Biochemist: An arginine on a helix of acylphosphatase sits in the middle of this site, with a tyrosine and a lysine close by. The binder is a nanobody, numbered sequentially along its chain.

The target is MTAKNVLYSGRVQGVGFRYSTKRIASGFDVTGWIKNLPDGRVELLAQALEADELEAFLEDIQQSSLSSHIRQREVNAIAAQPNLRGFSILRD

The starting binder is QVQLQESGGGSVQAGGSLRLSCVASGSISNINAFDWYRQAPGKQRELVAGILKDGDTVYGDFVKGRFTISRDNAKNTVYLQMDSLKPEDTAVYYCAAILYPYRGSRIVYWGHGTQVTVSS

Predicted starting complex, target first:
Amino acid sequence: MTAKNVLYSGRVQGVGFRYSTKRIASGFDVTGWIKNLPDGRVELLAQALEADELEAFLEDIQQSSLSSHIRQREVNAIAAQPNLRGFSILRD
Amino acid sequence: QVQLQESGGGSVQAGGSLRLSCVASGSISNINAFDWYRQAPGKQRELVAGILKDGDTVYGDFVKGRFTISRDNAKNTVYLQMDSLKPEDTAVYYCAAILYPYRGSRIVYWGHGTQVTVSS
């Protein structure tokens, strides 16, 4: 099981970024969540059993219509979180 | 193959309401999302609302609580309830169905569009 935290910068809030990412996630065996940060970035936590599944998911995001909104992404490997279920949009 | 048919468009006075419908037929199992888009003359097509299989929704910023997307899985139909309509909402409205038949494979089907005209 492999997990990553990704921070997206750019015009990423108010453009359907979280919705579109969750829609993409429904086409992969990934768990995690996505949320807006107060500083204007979007934070993604994504987890999959296989590393190639996780990387395919992240690449699909980069090749999607969201790509024109992303100025920068920061990808960090993190410890797997065994209690994650599904893929959720987190709100206040 | 998925076929989409929009209905419910028409002309209405500012402040009025319309309910758009989009019926999906064909190979309709596993539709992951339905979206409504609109396109006014001289403008790019823009997302109005979307709804995922699990009921999560999104709305374009211009909607500001005036529109509500919903779906009836038994009828394979997605709805857009449009209230407090403004002349700026005049556009052709399109239904889209998004499927992921295989891992990493995305297919989008489009309807033909339905005209909404809001007069002041």

Structural biologist: All the structures and outcomes here are computed, and none has been tested experimentally.

Biochemist: The binder's D56, in CDR2, forms a salt bridge with target K22. Is the D56G mutant predicted to hold on as well?

Structural biologist: No, far less well, with no reliable pose. Glycine probably costs both the charge pairing and some loop rigidity.

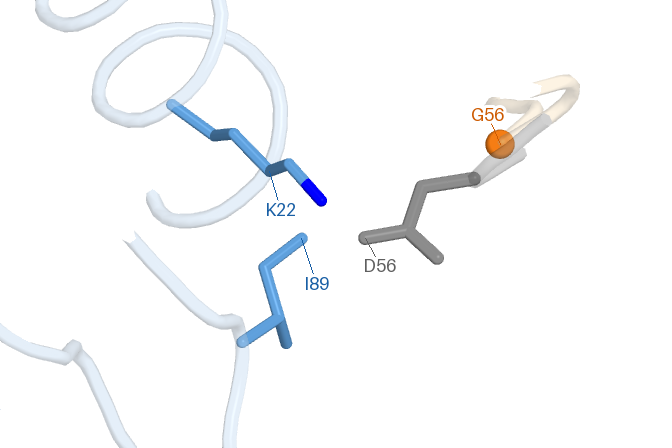
D56G near target K22 and I89, with the old side chain gray, the new one orange and target residues blue. Throughout, dashed lines are the polar contacts of just the one model drawn; the discussion ignores those that don't recur across predictions.

Biochemist: F34 in CDR1 only grazes target Y19. Does F34T retain, exceed or fall short of the starting design's predicted binding?

Structural biologist: It retains it. Threonine also grazes Y19, so the ring seems to add little. F34 stays.

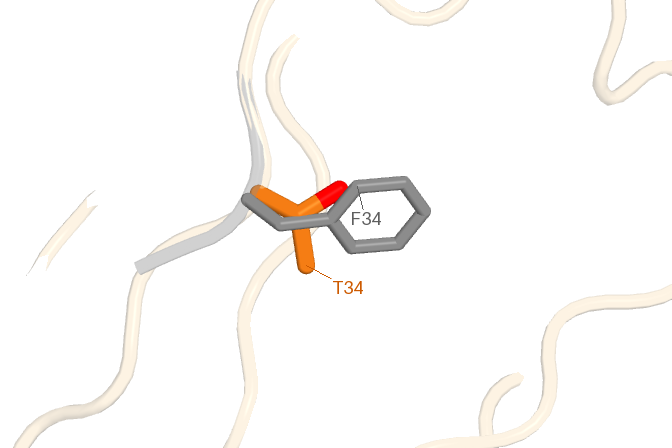
F34T, with no target residue close enough to draw.

Biochemist: Binder N32 hydrogen-bonds to target S26, and L52 rests against Y19, K22 and R23. What is the computed effect of N32R+F34Y+L52F?

Structural biologist: Very unfavourable, and no convincing pose emerges. Larger side chains may crowd the helix, but the replacements cannot be judged separately.

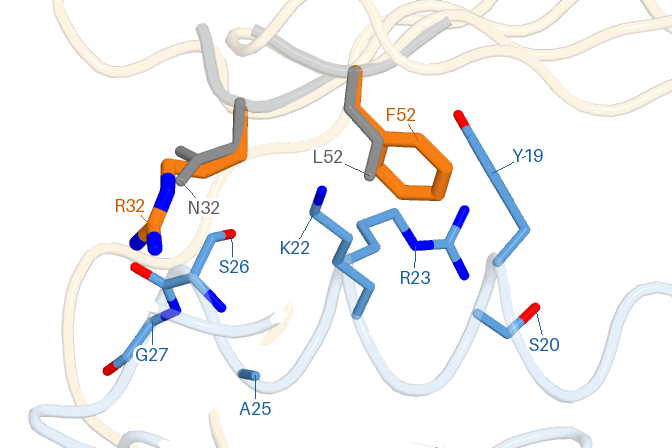
L52F and N32R laid onto the earlier pose, near target Y19, K22, R23 and S26.

Biochemist: V108 in CDR3 makes no lasting contact. How does V108T change predicted affinity?

Structural biologist: It probably leaves it unchanged. Threonine stays off the target too, and V108 is kept.

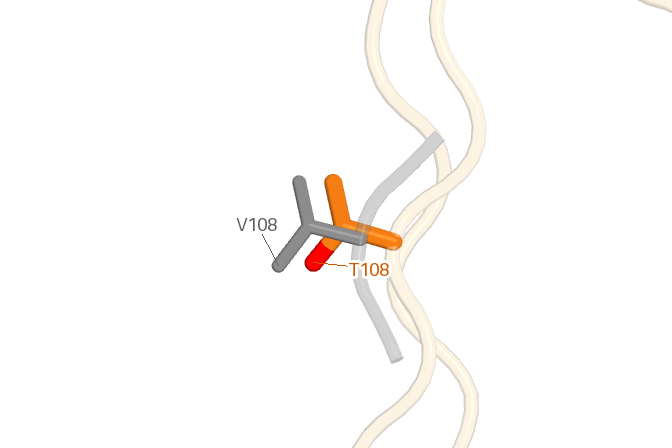
V108T, with no target residue near enough to show.

Biochemist: Binder D35 hydrogen-bonds to Y19 and pairs with R23, G50 brushes Y19, and D56 pairs with K22. Would D35F+G50S+D56I be a predicted upgrade?

Structural biologist: No, a large downgrade, without a dependable pose. Stripping acids that face a basic patch is the likely cause, though no single replacement can be blamed.

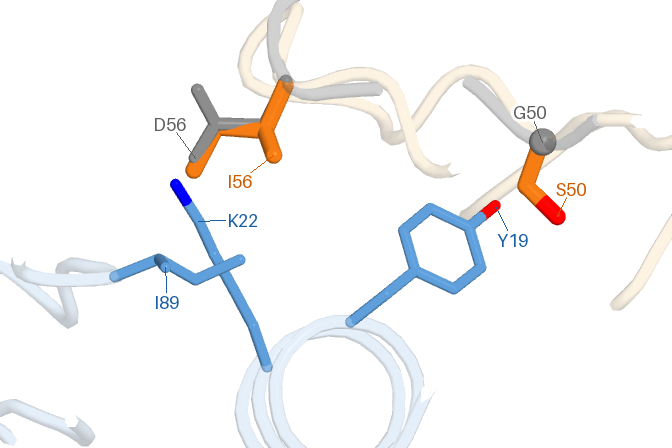
D56I and G50S laid onto the earlier pose, near target Y19, K22 and I89.

Biochemist: N32Y alone replaces the binder's hydrogen-bond partner for S26. Is it expected to hold on as well?

Structural biologist: No, less well, and its placement is uncertain. A ring may be too bulky so close to the helix.

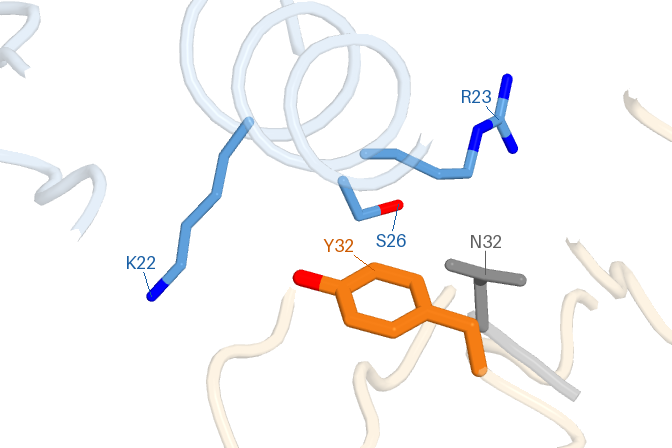
N32Y near target K22, R23 and S26.

Biochemist: Binder A33 and I98 lie against R23, while R106 has no steady contact. How does predicted binding compare for A33S+I98V+R106E?

Structural biologist: It exceeds the start, and this becomes the best design so far. S33 hydrogen-bonds to R23, V98 still rests on it, and E106 forms a salt bridge with it. Binder Y100 also gains contact with I24, and Y102 with F28 and E53. Polar partners around the arginine plausibly help, but the credit belongs to the set.

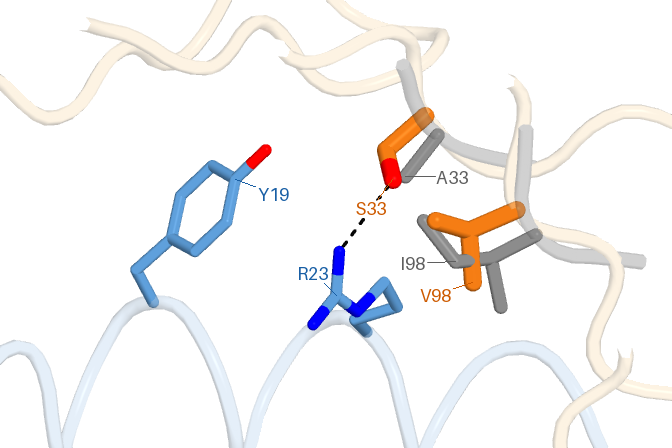
A33S and I98V near target Y19 and R23.

Biochemist: On that design, V58 in CDR2 leans on Y19. What does V58S do in the model?

Structural biologist: Binding suffers badly. Serine still touches Y19, but Y102 loses F28 and E53. A small polar group probably covers the ring poorly, though that leaves the distant losses unexplained.

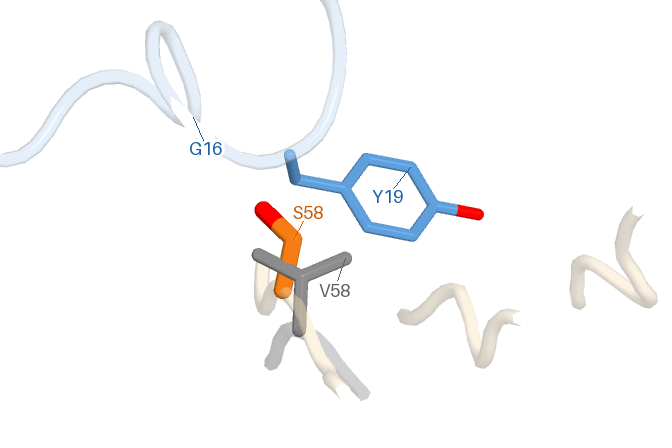
V58S near target G16 and Y19.

Biochemist: N32 still bonds to S26, and binder G104 skims target D60. How does N32S+G104K change predicted affinity?

Structural biologist: It probably raises it, and both are carried forward. S32 keeps the hydrogen bond, K104 only skims D60, and binder R103 loses a salt bridge to D52. These contacts do not explain the gain.

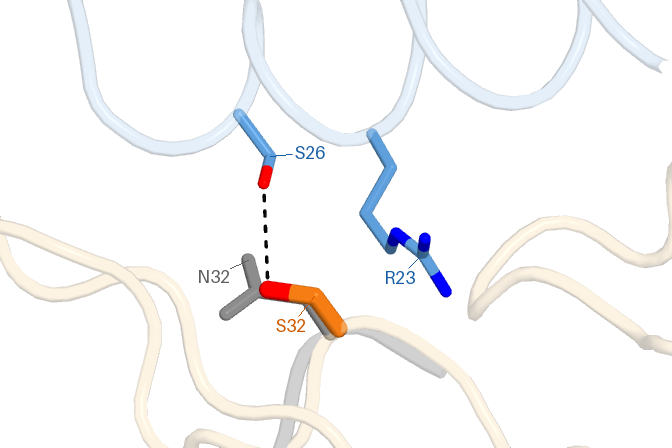
N32S near target R23 and S26.

Biochemist: S33 bonds to R23 and K104 skims D60. R103 pairs with E53, lies against F28 and A56, and bonds backbone to backbone with G27. Would S33A+R103V+K104R be a predicted upgrade?

Structural biologist: No, a steep downgrade. A33 touches R23 without the hydrogen bond, V103 loses steady contact, and R104 settles on F28 as Y102 leaves it. Losing R103 is a plausible cause, but it is not isolated.

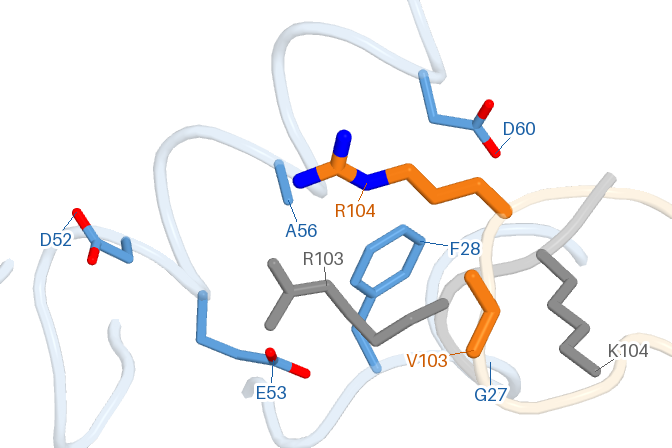
R103V and K104R near target F28, D52, E53 and D60.

Biochemist: G50 brushes Y19, while Y100 in CDR3 covers I24 and G27 and hydrogen-bonds to D60. Is G50D+Y100I predicted to hold on as well?

Structural biologist: No, far less well, with no trustworthy pose. Isoleucine cannot hydrogen-bond to D60, and aspartate may fit poorly beside Y19. Either could be responsible.

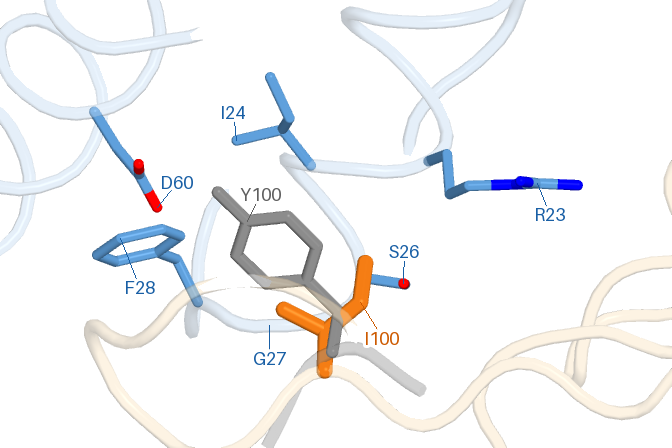
Y100I near target I24, G27 and D60.

Biochemist: S33T+V58F+R103L alters the binder's contacts with R23, Y19 and the patch around E53. Does it match the best design so far in predicted binding?

Structural biologist: It falls far short. T33 touches Y19 and R23 without the hydrogen bond, F58 spreads over V15, G16 and Y19, and L103 has no stable contact. Y100 also loses its bond to D60. Suspicion again falls on removing R103, though position 33 changes in both mutants.

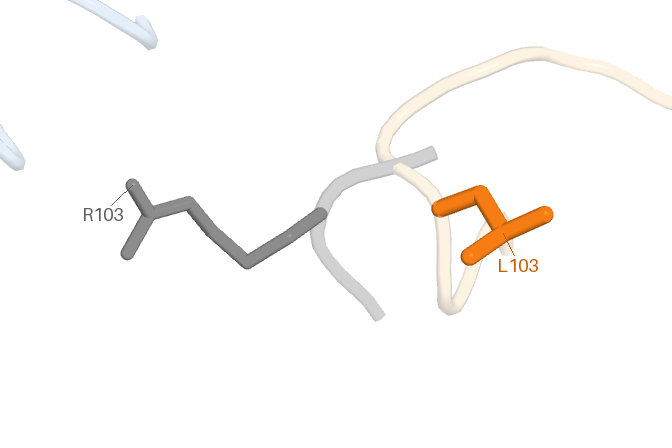
R103L, with the old binder laid onto the new pose and no target residue close enough to draw.

Biochemist: Binder D54 pairs with K22, and Y100 bonds to D60. What is the computed effect of D54N+Y100R?

Structural biologist: Strongly unfavourable. R100 touches I24 and forms a salt bridge with D60, but N54 lets go of K22. The hydrogen bonds from S32 to S26 and from I51's backbone to Y19 also vanish. The lost acid or arginine's fit may outweigh the new bridge.

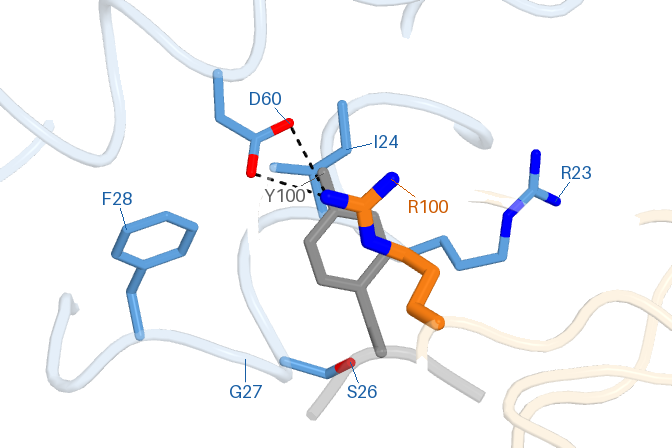
Y100R near target I24, G27 and D60.

Biochemist: Y100K by itself replaces that ring over I24, G27 and D60. How does predicted affinity change?

Structural biologist: It probably rises, making this the best design so far. Lysine keeps the contacts with I24 and G27 and forms a salt bridge with D60, while R103 regains D52. Its carbon chain likely stands in for the ring while its charged tip suits the acid.

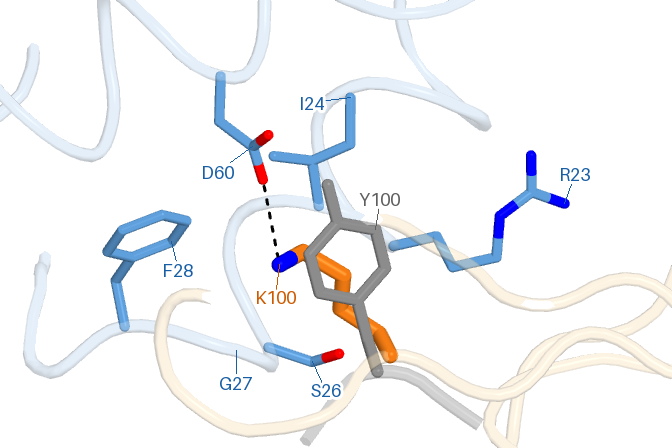
Y100K near target I24, G27 and D60.

Biochemist: Suppose G50F+K100H replaces the glycine brushing Y19 and the lysine paired with D60. Is that a predicted upgrade?

Structural biologist: No, a downgrade, and the pose shifts. F50 presses on Y19 and K22, H100 trades the salt bridge for a hydrogen bond, and D35 and I51 lose their bonds to Y19. The new ring at 50 may displace the binder, but the lost charge could matter too.

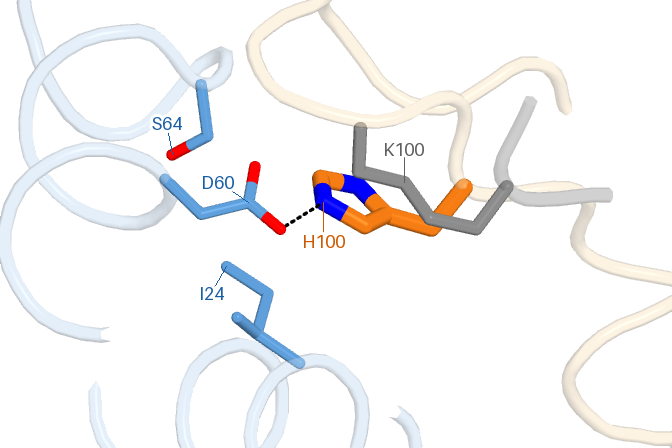
K100H near target I24, D60 and S64, with the old binder laid onto the new pose.

Biochemist: V58Y replaces the valine leaning on Y19. Is it expected to hold on as well?

Structural biologist: Yes, just as well. Tyrosine rests on G16 and Y19 and hydrogen-bonds to the backbone of G14 and G16. Covering Y19 seems to be what counts, so the extra bonds bring no clear gain. V58 stays.

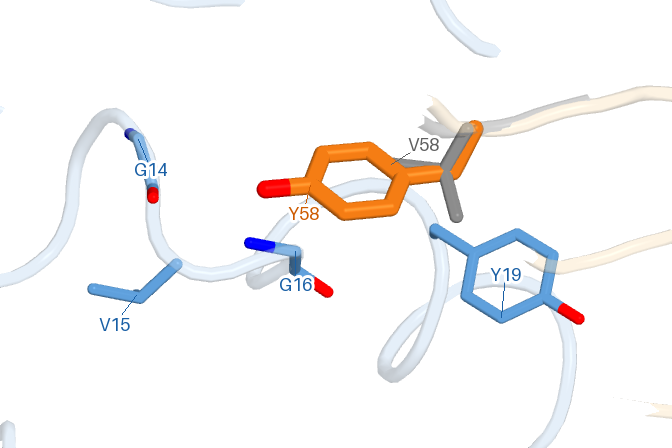
V58Y near target G14, V15, G16 and Y19.

Biochemist: F34 grazes Y19, V58 leans on it, and K100 pairs with D60. Where does F34L+V58D+K100Y stand in predicted binding?

Structural biologist: Far short of the best design so far. L34 makes no steady contact, D58 puts a charge against Y19, Y100 returns to a hydrogen bond with D60, and E106 loses R23. Undoing the lysine probably hurts, and a polar residue at 58 may add to the damage.

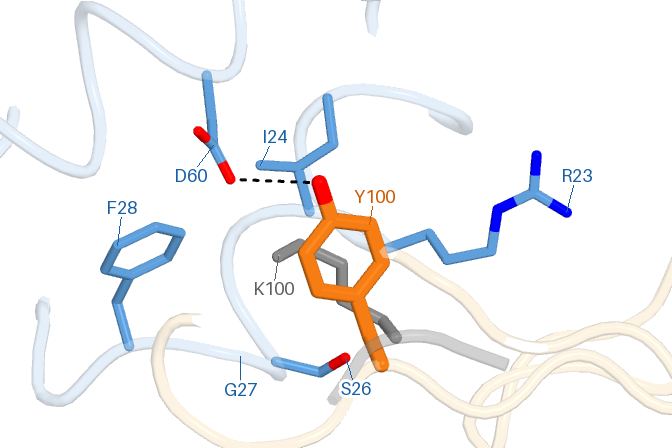
K100Y near target I24, G27 and D60.

Biochemist: Which design is best overall?

Structural biologist: The one carrying N32S+A33S+I98V+Y100K+G104K+R106E. It is predicted to bind far better than the start, with a confidently modelled interface.

Its sequence is QVQLQESGGGSVQAGGSLRLSCVASGSISNISSFDWYRQAPGKQRELVAGILKDGDTVYGDFVKGRFTISRDNAKNTVYLQMDSLKPEDTAVYYCAAVLKPYRKSEIVYWGHGTQVTVSS

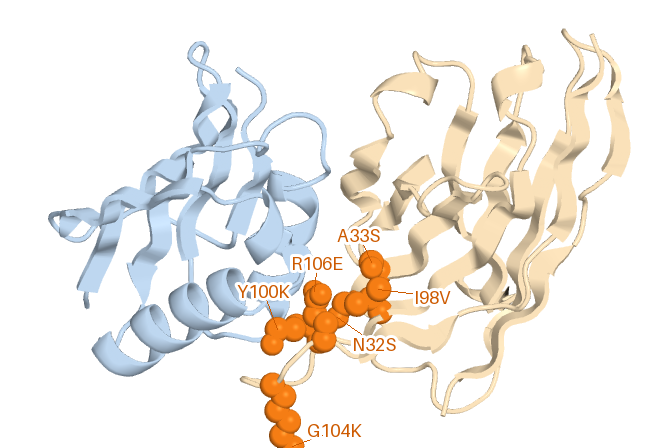
The final complex, with the target pale blue, the binder pale orange and side chains that differ from the start as orange spheres.

Biochemist: What does this target want from a binder?

Structural biologist: The predictions favor acids facing its basic residues: binder D54 and D56 for K22, and D35 and E106 for R23, with S33 adding a hydrogen bond. Around target Y19, they favor leucine at binder 52, valine or tyrosine at 58, and hydrogen bonds from D35 and the I51 backbone. The target's acids suit long basic side chains, K100 for D60 and R103 for D52 and E53, with binder Y102 against F28.

They disfavor bulk at 32, glycine at 56 and serine at 58. Filling position 50 or losing the charges at 35, 54 or 103 also looks risky, although those replacements only appear in combinations.